# Side-chain replacements in a nanobody against a polyketide cyclase

The surface in question was a patch on a polyketide cyclase from Actinomycetes, made up of a helical stretch rich in leucine and arginine, plus neighbouring strands and loops. The binder was a nanobody (VHH). Every structure and effect described here came from computational modelling, with nothing measured at the bench.

Target sequence: MHLFECEAIFEAEPAAVWAVWTDVARWHEWDVSKEIARLDGPFQPGVSGWAKQRGTLGGSFTITVVEAGRRWVTECPMPMGKVIFDHVLEPVAGGRVRVVKKVDVEGGSAPLLRLLAPRMRREITESLAALESQVS

Starting nanobody: QVQLVEYGGGSVQAGGYLRLSCVASGSTSLILVMGWYRQAPGKERELVASISDAGSTHYADSVKGRFTISRDNAKNTVYLQMNSLKPEDTAVYYCAAFANIRGYSLYWGQGTQVTVSS

Predicted starting complex, target first:
């Protein structure tokens, strides 16, 4: 079930955005919603990590897709379900990049998770703005 | 931790009504979404209705227009008003709470039986 997506056009090269966005251990340095983040191995499919948002105890995630420089997908397990984050970089004219983050939910808890979409949209919008400031 | 207790189940004739309530206790300020699931014999548990901490609601298609979910934040209570009941609404109804307590967790009540006779 698709919930929403957020996008922005950055005045930056796709490679610069990729380098910052995929450096999980440093997310807490620029993403105002993150207190800690780690990846328990190299940045590749099958590798799991952990991230803690401010005001929460955190949660695990697993990288499921990596298309280097262009796209990466994570899955966050939830009780009776999961949240899927799809991260896309699309070059556009003028040395710019279209940065997209898509959110899908699946499983028996999906109807409950759907009601969190406004909160998640605000957090992701803020995260993308912070990412832009790191690469511009 | 979150504890959920359901009230209000019972038996009614088709066309009747019931009102279920679910009282939450414990770490209730960390609850993000509450809802009602139901499980008929031999079937999987299915969503009936849900309500967020901001008041947004969602209903299964089978109950739209007949059931209403609401909440009283001061009492940490969620209600399900069930009107125009049908025999196919017969099930055990479970309160559920989705919270971010030591990670994301889904909490369940013990369930309350609803039986609708034709």
């Amino acid at each position: 079930m698709h919930l929403f997506e957020c996008e922005a056009i950055f005045e930056a090269e796709p490679a610069a955005v990729w380098a910052v966005w995929t450096d999980v251990a440093r997310w807490h340095e620029w993403d105002v919603s993150k207190e800690i983040a780690r990846l328990d191995g190299p940045f590749q499919p099958g590798v799991s990590g952990w991230a803690k948002q401010r005001g929460t105890l955190g949660g695990s995630f697993t990288i499921t897709v990596v298309e280097a420089g262009r796209r990466w997908v994570t899955e966050c397990p939830m009780p009776m379900g999961k949240v899927i984050f799809d991260h896309v970089l699309e070059p556009v004219a003028g040395g710019r990049v279209r940065v997209v983050k898509k959110v899908d939910v699946e499983g028996g808890s999906a109807p409950l998770l759907r009601l969190l979409a406004p909160r998640m949209r605000r957090e992701i919008t803020e995260s993308l703005a912070a990412l832009e400031s790191q690469v511009s | 931790q979150v504890q959920l207790v359901e009230y209000g189940g019972g038996s009614v004739q088709a066309g009747g009504y019931l009102r279920l309530s679910c009282v939450a206790s414990g770490s209730t300020s960390l609850i993000l979404v509450m809802g009602w699931y139901r499980q008929a014999p031999g079937k999987e548990r299915e969503l009936v209705a849900s309500i967020s901490d901001a008041g947004s609601t969602h209903y299964a298609d089978s109950v739209k227009g007949r059931f209403t979910i609401s909440r009283d934040n001061a009492k940490n209570t969620v209600y399900l008003q069930m009107n125009s009941l049908k025999p196919e609404d017969t099930a055990v109804y479970y309160c559920a709470a989705f919270a971010n307590i030591r990670g994301y967790s889904l909490y369940w009540g013990q369930g309350t039986q609803v039986t609708v006779s034709s």

Numbering runs sequentially along each chain. Each design was built on, and compared with, the parent sequence, meaning the best one up to that point.

## 1. V33F

With V33F in CDR1, predicted affinity decreased, and the parent sequence was kept. The replacement put an aromatic ring where a compact valine had been. Neither version could be placed reliably on the target, so contacts offered no explanation.

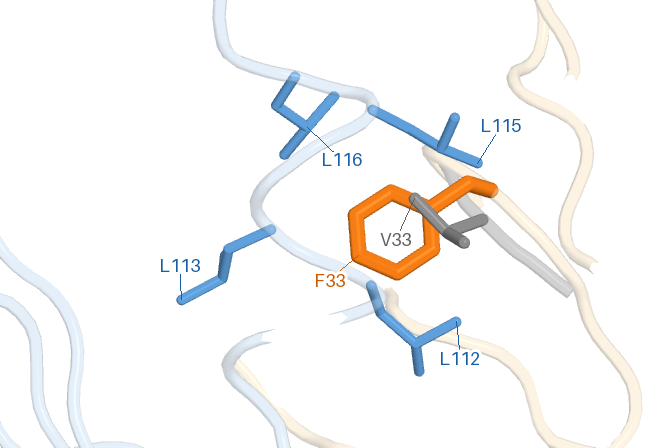
V33F beside target L112, L113, L115 and L116, with the old side chain in gray, the new one in orange and target residues in blue. Only one of the repeated predictions is pictured each time, with dashes for its possible hydrogen bonds; a bond that most other predictions lack is treated as absent in the text.

## 2. L106W

For the L106W variant, binding was expected to be weaker than the parent's, and it was dropped. Tryptophan added considerable bulk to CDR3, but the binding arrangement remained too uncertain to blame a particular clash.

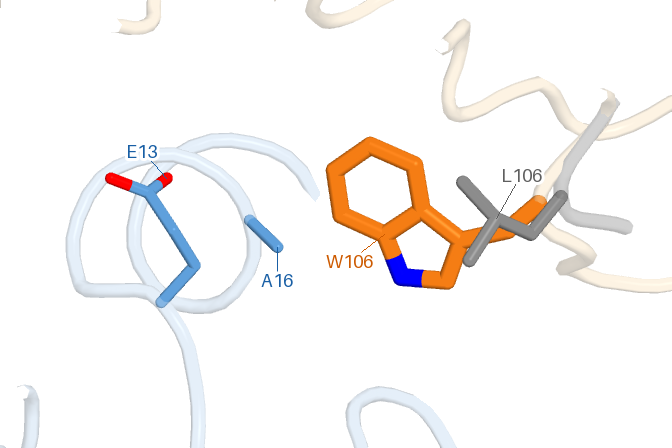
L106W near target E13 and A16, with the old binder overlaid on the new pose.

## 3. S56I

When S56I went into CDR2, modelled affinity held about level, so serine stayed. Trading a small hydroxyl group for a branched hydrocarbon still left the nanobody without a convincing placement.

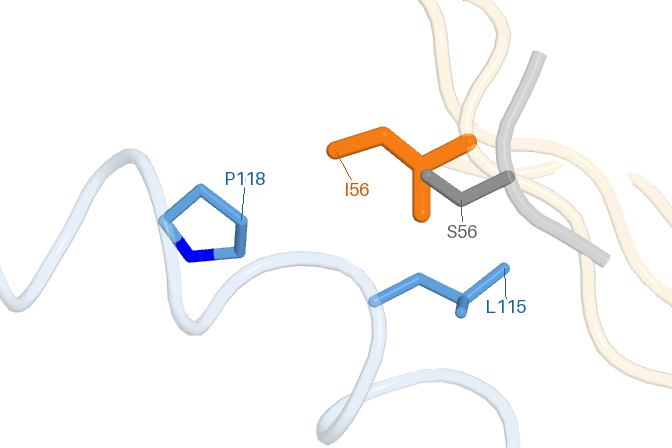
S56I with target L115 and P118.

## 4. T57V

T57V, also in CDR2, essentially pushed predicted binding nowhere and was not kept. Valine has nearly the shape of threonine, with a methyl in place of the hydroxyl. The pose stayed unresolved.

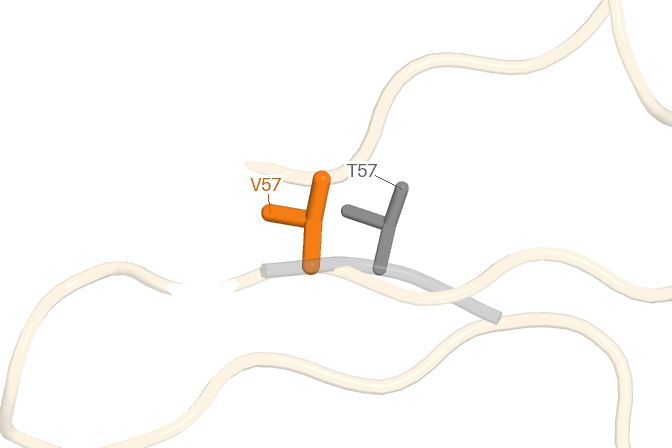
T57V, with no target residue near enough to draw.

## 5. L32G+F98V

With L32G+F98V in place, the nanobody was predicted to bind worse, and the pair was discarded. Both replacements removed hydrophobic bulk, from CDR1 and CDR3 respectively. With no trustworthy pose and neither tested alone, the loss could not be assigned.

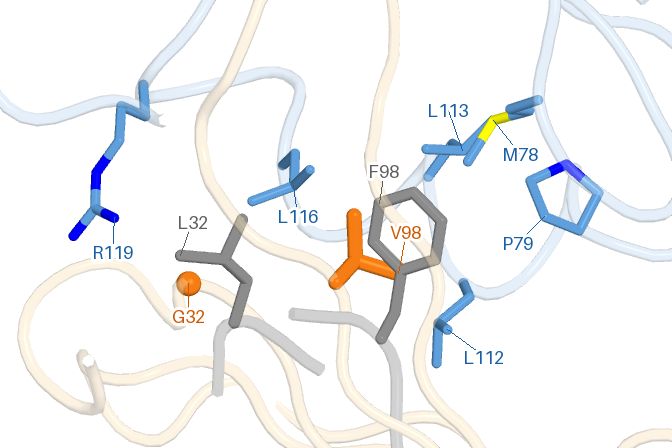
L32G+F98V among target M78, P79, L112, L113, L116 and R119.

## 6. S56Y

With S56Y, computed affinity increased, and this design became the parent sequence. The nanobody now had a credible pose, in which the CDR2 tyrosine lay against target P118. Aromatic rings stack well on proline, which may explain why tyrosine helped where isoleucine had not.

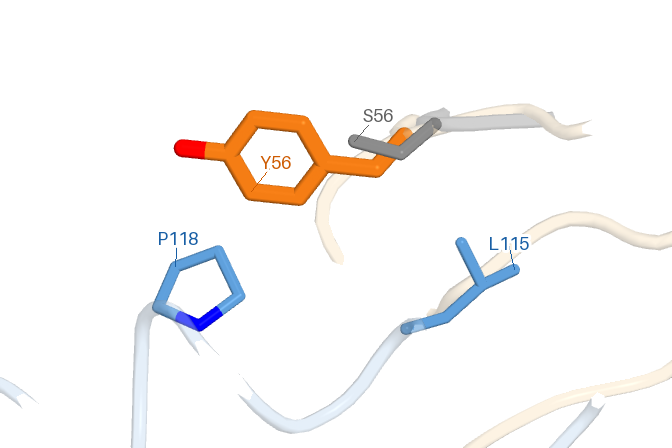
S56Y with target L115 and P118.

## 7. S105T

For S105T in CDR3, expected binding was on par with the parent's, so it was not adopted. Serine and threonine both only grazed target P79. Elsewhere, binder H58 gained a hydrogen bond to target R114, without a noticeable net benefit.

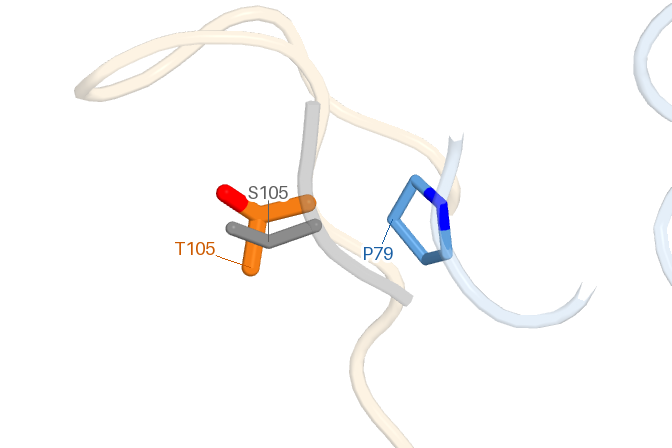
S105T next to target P79.

## 8. Y104F+S105E

When Y104F+S105E went into CDR3, predicted affinity rose, and both were carried forward. Tyrosine had rested on target M78, whereas phenylalanine reached P79 as well. Losing the hydroxyl plausibly suited that nonpolar surface. Glutamate, like serine, just brushed target P79, but since the replacements came together, neither could take sole credit.

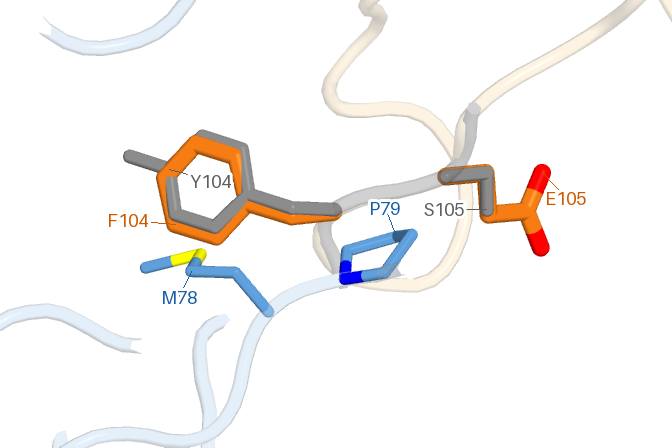
Y104F+S105E with target M78 and P79.

## 9. F98W

F98W pushed modelled binding sharply downward and was rejected. The CDR3 phenylalanine had nestled against target P79, L113 and L116, and with tryptophan the nanobody no longer had a dependable pose. The larger ring system probably did not fit between the target's loop and helix.

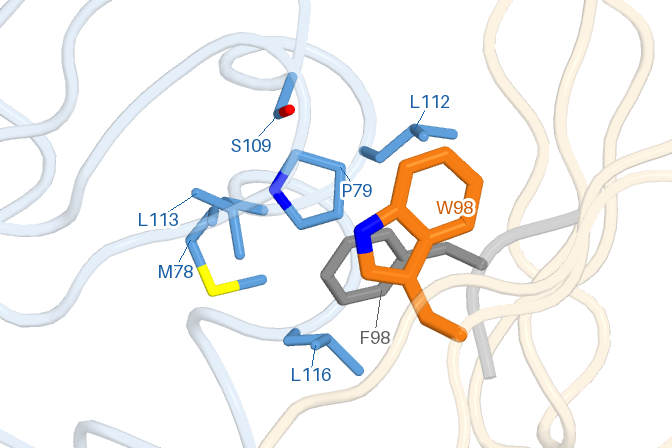
F98W among target M78, P79, S109, L112, L113 and L116.

## 10. T57N

With T57N in place, the nanobody was predicted to bind about the same, and the parent stood. Threonine and asparagine each made only glancing contact with target L115, suggesting a peripheral CDR2 position with little use for an amide.

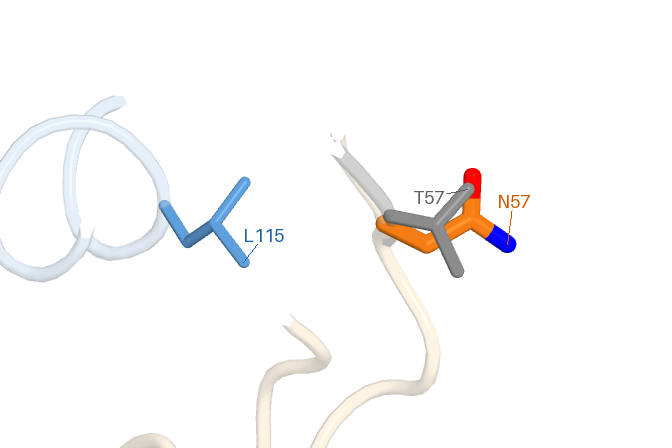
T57N near target L115.

## 11. F98L

With F98L, computed affinity increased, giving a new parent sequence. Phenylalanine had pressed against target P79, L113 and L116, while leucine touched these and L112 only lightly. Binder S50 also gained a hydrogen bond to the backbone of target P111. Given the tryptophan result, a reasonable inference was that a slimmer hydrophobic side chain let the surrounding interface settle better.

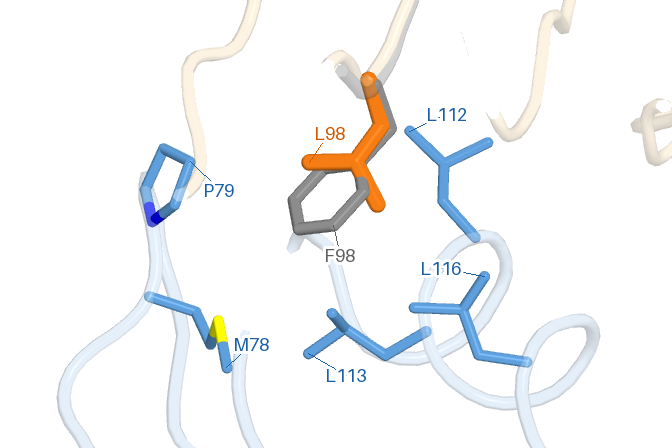
F98L among target M78, P79, L112, L113 and L116.

## 12. L32I+S50P

For L32I+S50P, binding was expected to be far weaker than the parent's, and both were dropped. In CDR1, isoleucine kept leucine's contact with target L116 and added L57. In CDR2, proline leaned on target L115 but gave up serine's hydrogen bond to the P111 backbone.

Binder L47 gained contact with target L112, and binder N100 bonded to the target G58 backbone. However, binder V33 lost target L116, binder L106 lost target M80, and binder Y37 lost its hydrogen bond to the target G108 backbone. Proline may have distorted the local backbone, though its effect was not isolated.

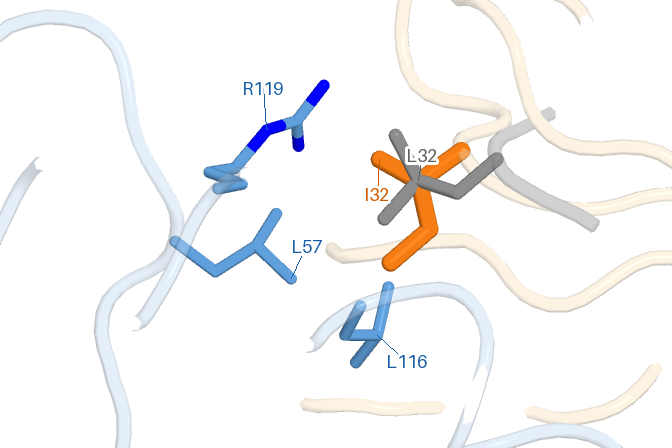
L32I with target L57, L116 and R119.

## 13. A54E

When A54E went into CDR2, predicted affinity rose, and this became the parent sequence. Alanine had no consistent partner, whereas glutamate formed salt bridges with target R119 and R122. Pairing a carboxylate with these positive charges was the likely source of the gain. Binder N100 also picked up a hydrogen bond to the target G58 backbone, while binder S50 lost its bond to target P111.

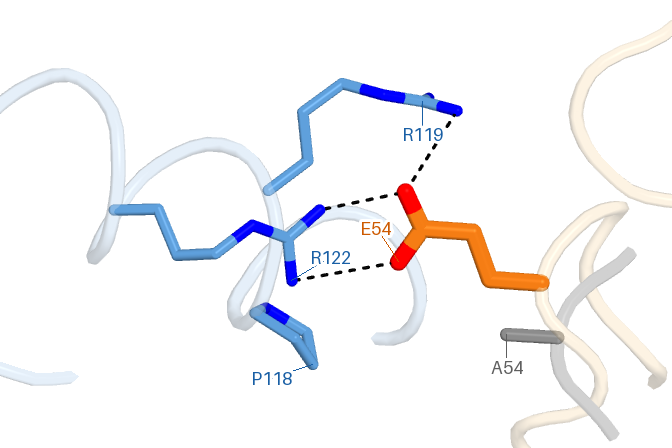
A54E with target P118, R119 and R122.

## 14. Y56L

Y56L pushed computed binding downward, so tyrosine stayed. Leucine still met target P118, but presumably matched the proline less well than a flat ring did. In CDR3, binder F104 gained contact with target L116 and binder L98 slipped off target P79.

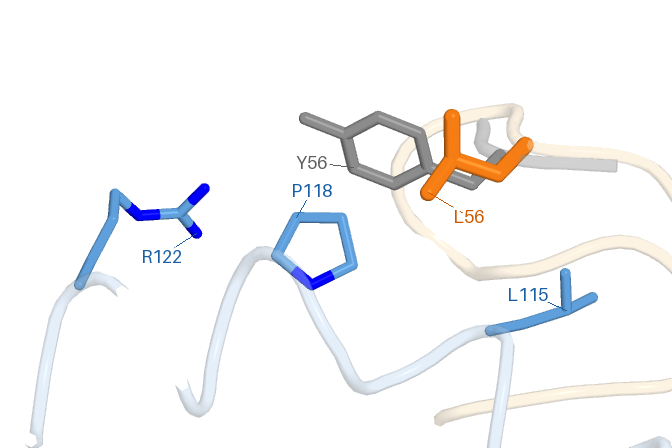
Y56L with target L115, P118 and R122.

## 15. E105V

With E105V in place, the nanobody was predicted to bind worse, and glutamate was retained. Both side chains merely skimmed target P79, and binder L98 and F104 actually gained contacts with target L113 and L116, respectively. The contacts did not explain the loss, although a preference for a polar residue at 105 would fit all the variants tried.

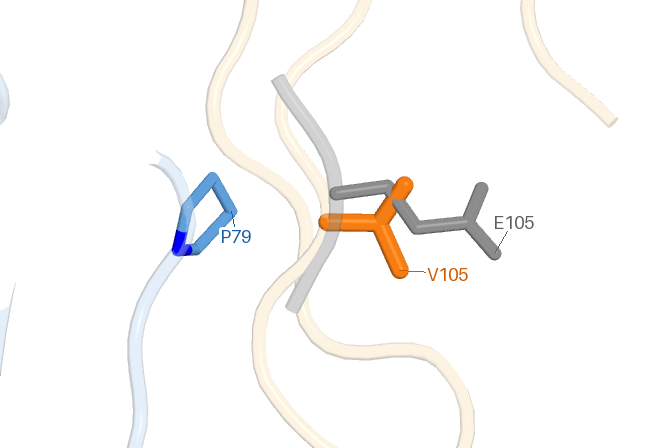
E105V next to target P79.

## 16. T57Y

With T57Y, modelled affinity stayed roughly put, and threonine was kept. Even this large ring only brushed target L115, as threonine had. Together with the valine and asparagine results, that suggested position 57 contributed little.

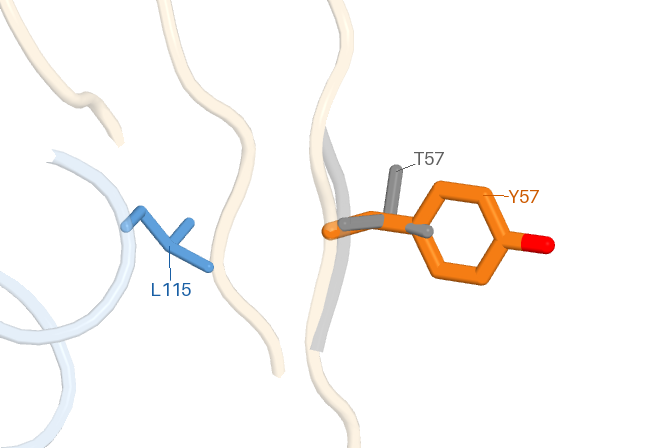
T57Y near target L115.

## 17. Y56A

For the Y56A variant, expected binding was far weaker than the parent's, and it was discarded. Alanine lost tyrosine's contact with target P118 and made only a faint one with L115. Binder L98 moved from target P79 to L113, and binder F104 gained target L116. The steeper drop than with leucine supported the idea that covering P118 mattered.

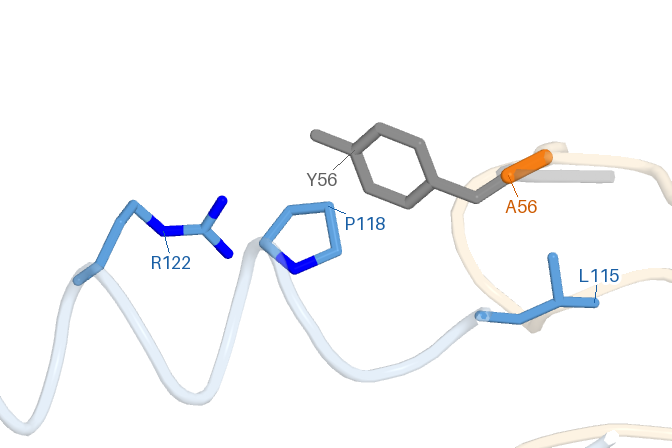
Y56A with target L115, P118 and R122.

## 18. V33I+F104Y

When V33I+F104Y went in, predicted affinity fell, and the parent was retained. Isoleucine in CDR1 met the same target L112, L115 and L116 as valine. Tyrosine in CDR3 kept target M78 and P79 but lost phenylalanine's contact with L57.

Binder L47 gained target L112, while binder Y37 and L98 both lost it, and Y37 also lost its hydrogen bond to the target G108 backbone. Crowding at 33 or the added hydroxyl at 104 could have been responsible.

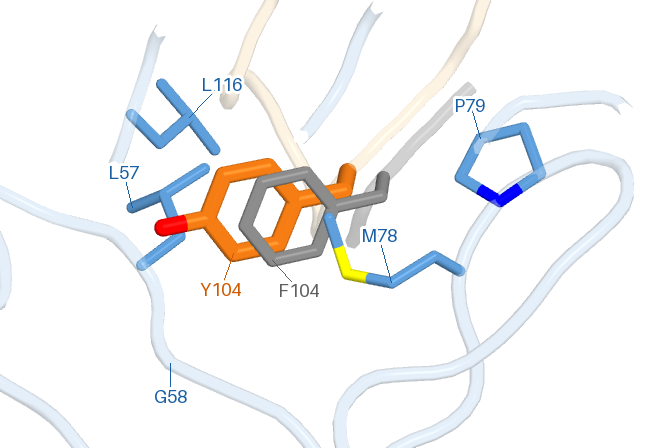
F104Y with target L57, G58, M78, P79 and L116.

## The best design

The best design came from design 13 and carried A54E+S56Y+F98L+Y104F+S105E. It was predicted to bind far better than the starting nanobody, with a confidently modelled interface.

Final sequence: QVQLVEYGGGSVQAGGYLRLSCVASGSTSLILVMGWYRQAPGKERELVASISDEGYTHYADSVKGRFTISRDNAKNTVYLQMNSLKPEDTAVYYCAALANIRGFELYWGQGTQVTVSS

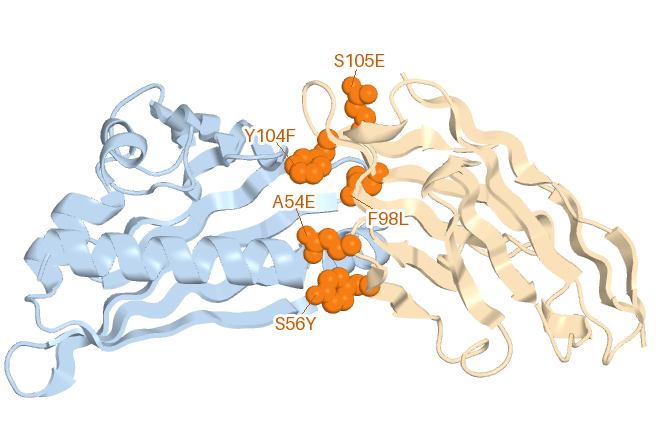
The whole final complex, with the target in pale blue, the binder in pale orange and side chains that differ from the start as orange spheres.

## What this target wanted from a binder

The predictions favored modestly sized hydrophobic side chains against the target's helical leucines. Binder L32 met target L116, V33 met L112, L115 and L116, and L98 bridged P79 and L112. On the adjacent nonpolar surface, binder F104 covered target L57, M78 and P79, and binder L106 covered P79 and M80.

In CDR2, they favored an aromatic ring at 56 against target P118, and acidic residues facing the arginines: binder D53 paired with target R119, and E54 with R119 and R122. Binder H58 hydrogen-bonded to target R114, and binder S52 rested on target L115.

The framework contributed too, with binder L47 against target P111 and binder Y37 against target L112. Binder Y37 and N100 hydrogen-bonded to the target backbone at G108 and G58, respectively. Position 57 was tolerant, while glutamate was preferred to valine at 105.

The predictions argued against tryptophan at 98, a small or aliphatic residue at 56 and, less securely because the poses were uncertain, large rings at 33 or 106. L32G+F98V, L32I+S50P and V33I+F104Y were also disfavored, though only as pairs.